The starting design is a nanobody set against small ribosomal subunit protein uS8 from Flavobacterium psychrophilum.

Target: MYTDPIADYLTRVRNAAKANHKVVEIPASNMKKEITKILFDQGYILSYKFEDNAVQGSIKIALKYDKVTKESVIRDIQRISKPGLRKYSGSSTIPRILNGLGIAIVSTSKGLMTGKLAKQLNVGGEVICYVY

Starting nanobody: EVQLVESGGGLVQAGGSLRLSCAASGFTFSIYYSYWYRQAPGKEREWVAAITLSGSIYYADSVKGRFTISRDNSKNTVYLQMNSLKPEDTAVYYCNVATRDYYLSDYEYWGQGTQVTVSS

Numbering runs sequentially along each chain, without an antibody scheme. All structures and outcomes here are computer predictions, untested by experiment.

The binder's CDR2 lies against the target helix carrying Lys37, Phe40 and Asp41. Its Tyr33, Tyr35, Trp47 and Tyr58 meet another helix around target Leu117 and Leu121, while CDR3 reaches target Gln42, Tyr44 and Asp66. Each mutant of the binder is compared with the baseline, the best design so far.

## Positions 56 and 104

Binder Ser56 grazes target Glu34, and Leu104 packs against target Gly43 and Tyr44. Is S56T/L104F positive, negative or null for affinity?

Positive, the prediction says, and the pair enters the baseline. Phe104 extends to target Val73, while Thr56 brushes Glu34 and Lys37. Broader nonpolar contact may help, but neither mutation can be credited alone.

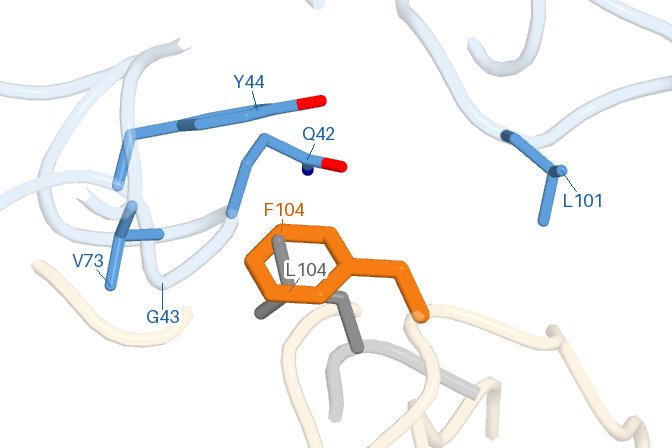
L104F beside target Gly43, Tyr44 and Val73, with the old side chain gray, the new one orange and target residues blue. Dashes in these pictures mark polar contacts in a single prediction; the description keeps to bonds found in a majority of the models.

## Position 104

Binder Phe104 rests on target Gly43, Tyr44 and Val73. Is binding lower or higher after F104Y?

Lower, as modelled. Tyr104 keeps only Val73, and binder Tyr32 and Tyr33 lose hydrogen bonds. The added hydroxyl probably fits poorly in this largely nonpolar spot.

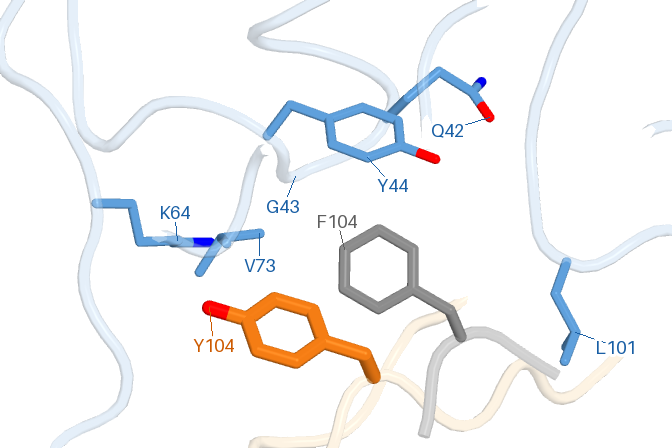
F104Y near target Gly43, Tyr44 and Val73.

## Position 33

Binder Tyr33 hydrogen-bonds to target Gln42 and Thr114 and packs against Thr114 and Leu117. Is binding impaired by Y33I?

No, it is predicted to be enhanced, and the baseline takes Ile33. Isoleucine retains only Leu117. Target Lys116 trades a hydrogen bond with binder Tyr32 for a salt bridge with binder Asp106. A smaller hydrophobe may let the surfaces settle together better.

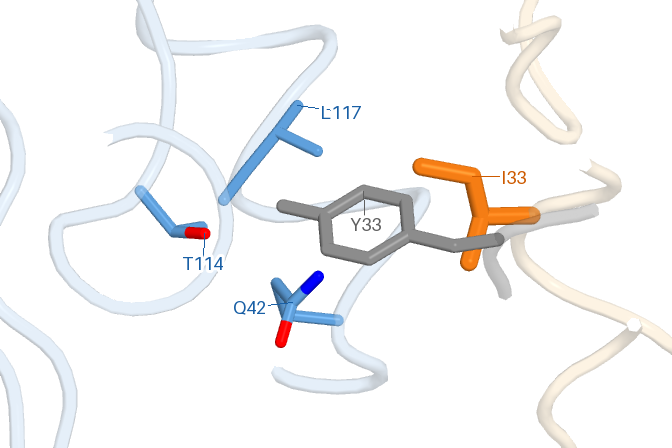
Y33I with target Gln42, Thr114 and Leu117.

## Position 102

Binder Tyr102 hydrogen-bonds to target Asp66. If the binder carried Y102F, would binding get stronger?

No, computed binding stays about the same, so the baseline stands. Phe102 still leans on Asp66, and the missing hydrogen bond seems to be worth little.

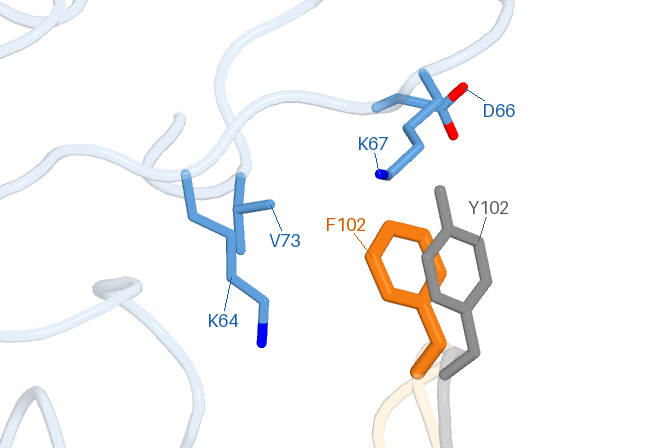
Y102F near target Asp66 and Lys67.

## Position 58

Binder Tyr58 covers target Lys110, Met113, Leu117 and Leu121 and hydrogen-bonds to the Leu112 backbone. Does Y58I damage the interface?

Yes, predicted binding suffers. Ile58 reaches only Lys110 and Leu121. It is hydrophobic, but apparently too small to span the patch.

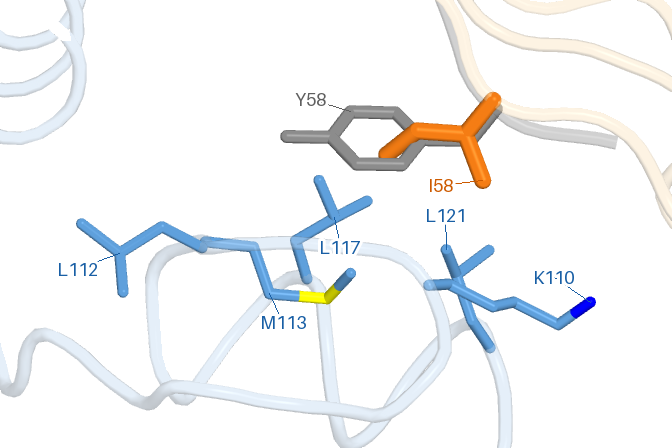
Y58I among target Lys110, Met113, Leu117 and Leu121.

## Positions 35 and 104

Binder Tyr35 packs against target Leu117 and Gln120, hydrogen-bonding to the latter, while Phe104 sits on target Gly43, Tyr44 and Val73. True or false: Y35E/F104L changes binding very little.

False; modelled binding deteriorates sharply. The binder shifts, Glu35 pairs with target Lys116, and Leu104 loses steady contact. Binder positions 33, 54 and 58 also give up interactions. Since leucine packed at 104 in the starting design, the likelier cause is a charge introduced beside target Leu117.

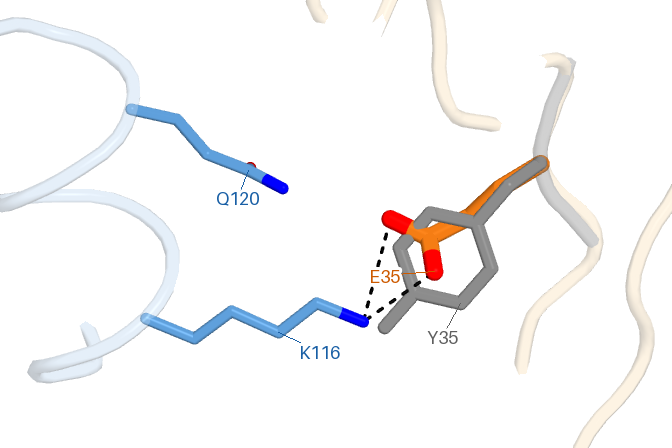
Y35E with target Lys116 and Gln120, the old binder laid onto the new pose.

## Positions 35, 59 and 102

Binder Tyr35 meets target Leu117 and Gln120, Tyr59 bonds through its backbone to target Lys110, and Tyr102 bonds to target Asp66. Would you rate Y35P/Y59W/Y102A as positive, negative or null?

Null, by prediction, and none is kept. Trp59 preserves the backbone bond, while Pro35 and Ala102 make no lasting contact. The tyrosines at 35 and 102 look dispensable, though opposing effects could cancel.

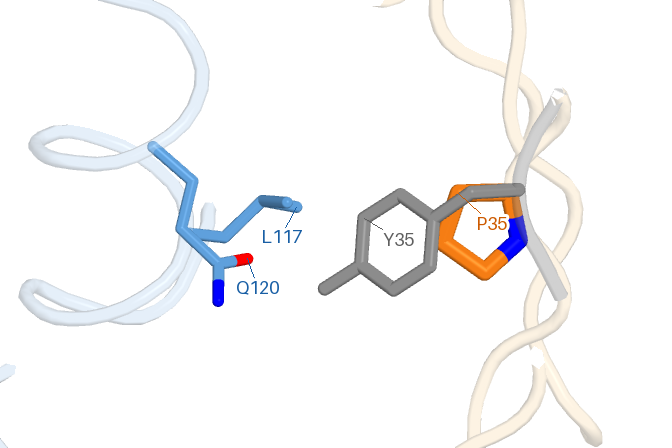
Y35P near target Leu117 and Gln120.

## Position 104

Binder Phe104 still lies against target Gly43, Tyr44 and Val73. Does F104P leave binding lower or higher?

Much lower, in the model. Pro104 has no stable contact, and binder Arg100 and Tyr102 lose their hydrogen bonds to target Gln42 and Asp66. Proline probably both removes the packing and distorts CDR3.

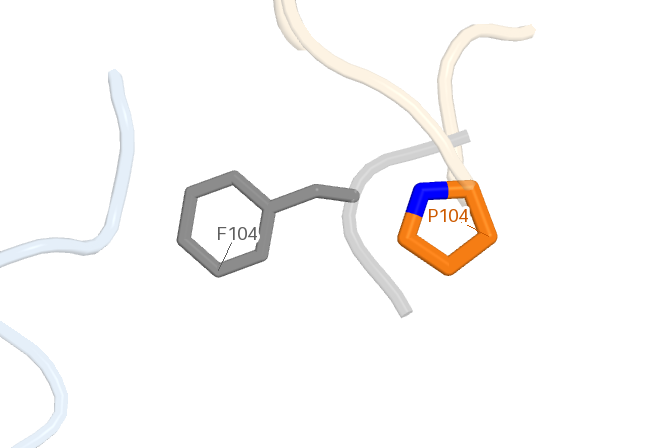
F104P, with the old binder laid onto the new pose and no target residue close enough to draw.

## Positions 29, 33 and 35

Binder Phe29 has no steady partner, Ile33 touches target Leu117, and Tyr35 contacts target Leu117 and Gln120. Does F29D/I33V/Y35L impair binding?

Not at all; predicted binding improves, and all three join the baseline. Asp29 stays off the interface, Val33 skims Leu117, and Leu35 lightly meets Leu117, Gln120 and Leu121. Binder Trp47 gains a hydrogen bond to the target's Leu121 backbone. Smaller side chains may allow a closer approach, but individual contributions are unknown.

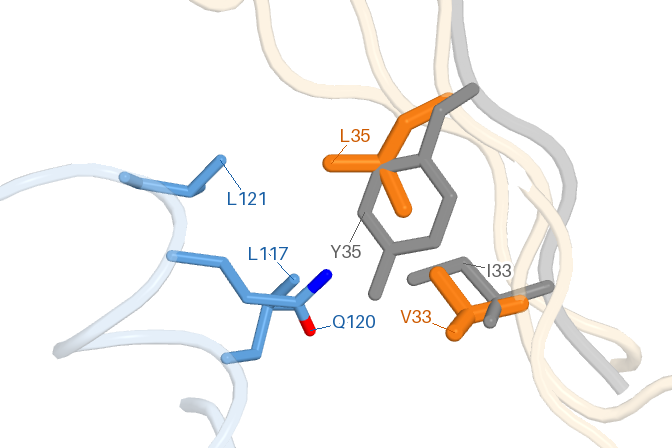
Y35L and I33V facing target Leu117, Gln120 and Leu121.

## Position 54

Binder Ser54 sits against target Lys37 and hydrogen-bonds to target Asp41 through both backbone and side chain. Would S54Y strengthen binding?

No, it is expected to weaken greatly. Tyr54 adds contact with target Tyr48 but loses the side-chain bond to Asp41. The site seems to need a small hydrogen-bond donor.

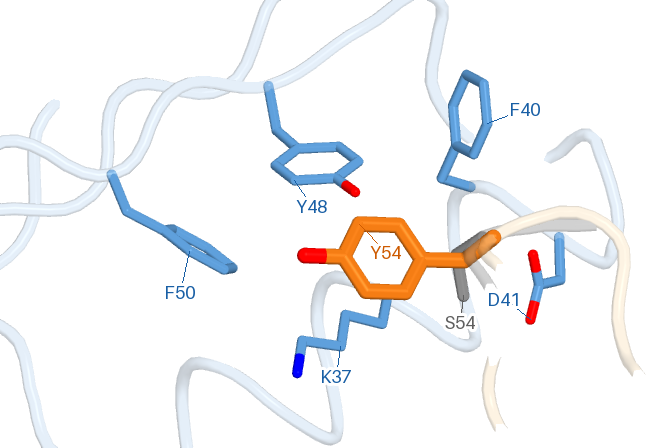
S54Y beside target Lys37, Asp41 and Tyr48.

## Positions 96, 102 and 106

Binder Asn96 grazes target Gln120, Tyr102 bonds to target Asp66, and Asp106 forms a salt bridge with target Lys116. Can you tell whether N96H/Y102S/D106G harms the interface?

Binding is predicted to hold, and the baseline is unchanged. His96 hydrogen-bonds to Gln120, while Ser102 and Gly106 lose contact and binder Arg100 drops its bond to the target's Gln42 backbone. Binder Glu108 takes over the Lys116 salt bridge, which may offset the losses.

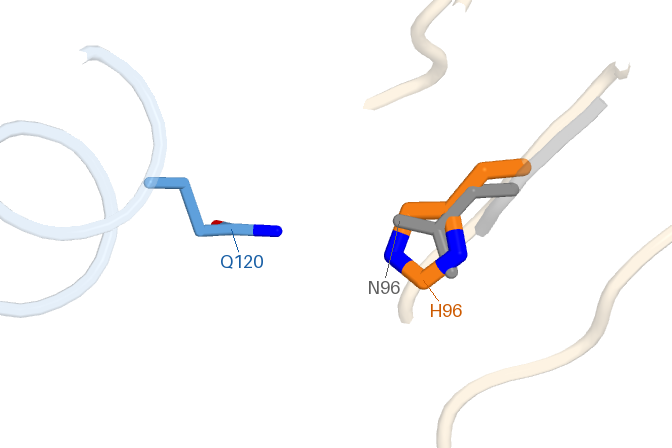
N96H next to target Gln120.

## Positions 58 and 100

Binder Tyr58 spans the patch around target Met113 and Leu117, and Arg100 packs against and hydrogen-bonds to target Gln42. True or false: Y58D/R100T makes little difference to binding.

False; computed binding falls steeply. No reliable bound arrangement emerges, so new contacts cannot be assigned. A charge facing the hydrophobic patch and a shorter reach toward Gln42 could each contribute.

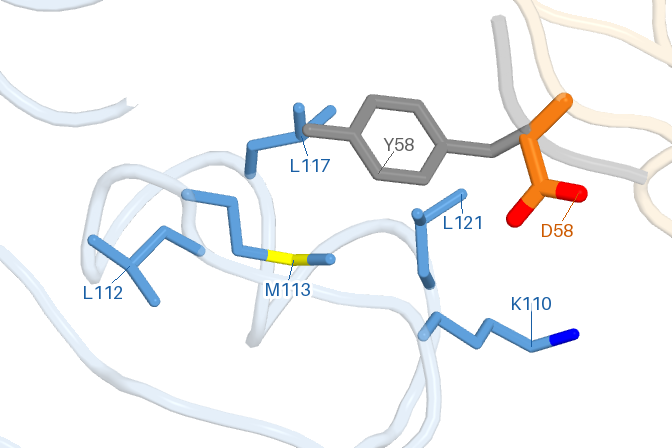
Y58D with target Lys110, Met113, Leu117 and Leu121.

## Positions 35 and 53

Binder Leu35 lightly touches target Leu117, Gln120 and Leu121, and Leu53 packs against target Phe40 and Asp41. Is L35F/L53I positive, negative or null?

Negative, according to the prediction. Phe35 presses on Leu117 and Gln120, and Ile53 keeps leucine's partners. The contacts do not explain the decline or show which mutation causes it.

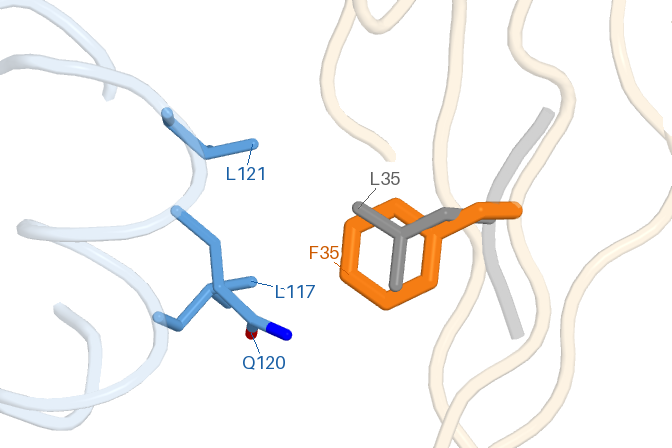
L35F facing target Leu117, Gln120 and Leu121.

## Position 104

Binder Phe104 contacts target Gly43, Tyr44 and Val73. Is binding lower or higher with F104L alone?

Neither; modelled binding is essentially the same, and Phe104 stays. Leucine misses Val73 but keeps the other two, while binder Tyr32 and Tyr102 gain hydrogen bonds to target Lys116 and the Lys67 backbone. Either hydrophobe appears to serve, which adds to the suspicion that Glu35 caused the Y35E/F104L decline.

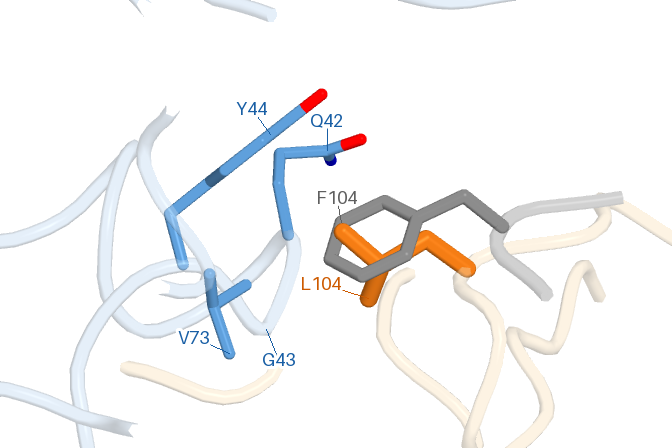
F104L beside target Gly43, Tyr44 and Val73.

## Position 54

Binder Ser54 touches target Lys37 and hydrogen-bonds to target Asp41. Is binding impaired by S54L?

Yes, severely, the model predicts. Leu54 packs against target Lys37, Phe40, Asp41 and Tyr48, but the side-chain hydrogen bond disappears. Binder Thr52 also loses its bond to Asp41, and Leu53 leaves Phe40. Extra packing apparently cannot replace this polar network.

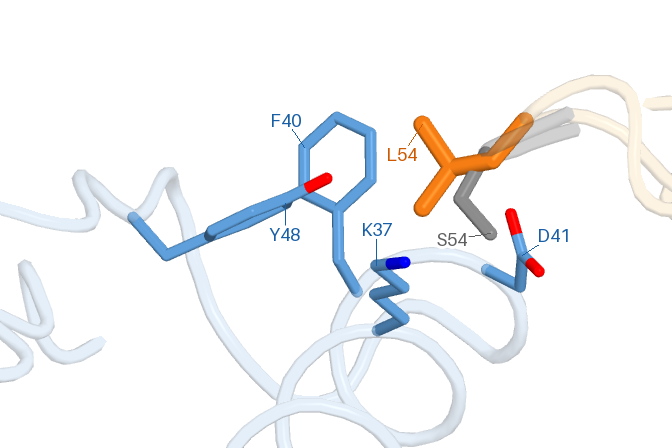
S54L among target Lys37, Phe40, Asp41 and Tyr48.

## Position 58

Binder Tyr58 packs against target Lys110, Met113, Leu117 and Leu121, with a hydrogen bond to the Leu112 backbone. Would binding get stronger with Y58F?

No, it is expected to stay about the same, so Tyr58 remains. Phe58 keeps the packing without the hydrogen bond. Taken with Y58I, this suggests that the ring matters more than its hydroxyl.

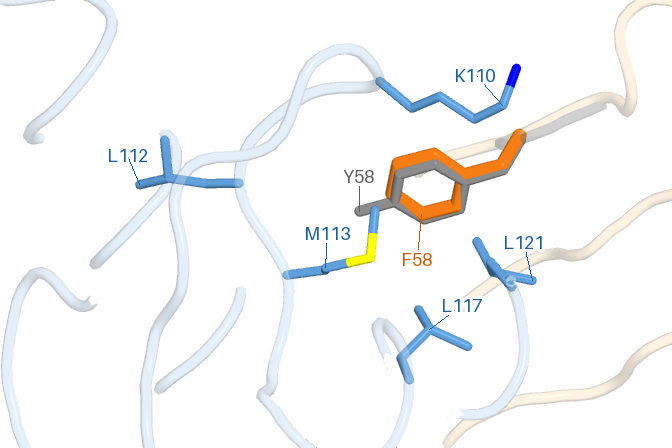
Y58F among target Lys110, Leu112, Met113, Leu117 and Leu121.

## What the target favors

The best design carries F29D/Y33V/Y35L/S56T/L104F relative to the start. It has a confidently modelled interface and is predicted to bind far better.

Final nanobody: EVQLVESGGGLVQAGGSLRLSCAASGFTDSIYVSLWYRQAPGKEREWVAAITLSGTIYYADSVKGRFTISRDNSKNTVYLQMNSLKPEDTAVYYCNVATRDYYFSDYEYWGQGTQVTVSS

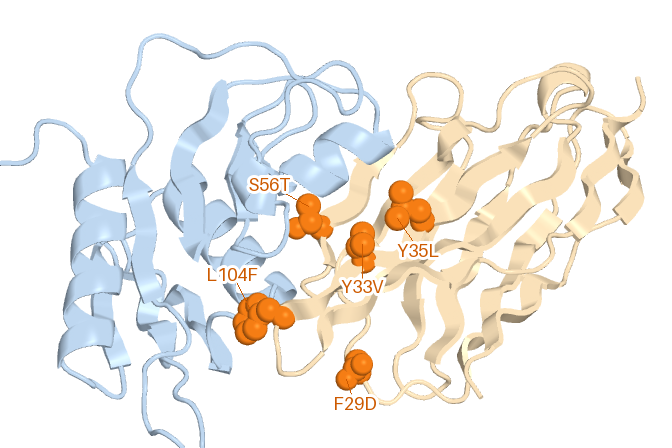
The final complex, with the target pale blue, the binder pale orange and side chains that differ from the start as orange spheres.

The predictions favor serine at binder position 54, joining Thr52 in hydrogen bonds to target Asp41. They favor an aromatic ring at 58, over target Met113, Leu117 and Leu121, and phenylalanine or leucine at 104, against target Gly43 and Tyr44. Modest aliphatic side chains suit 33 and probably 35, facing target Leu117.

Binder Trp47 on target Leu121, Asp61 with target Lys110, and Arg100 on target Gln42 also support the modelled interface, though none is tested alone. Binder position 102 looks tolerant.

The predictions argue against bulk at 54, loss of the ring at 58, and tyrosine or proline at 104. Acidic residues at 35 or 58 also look unfavorable, though that evidence comes only from combined mutations.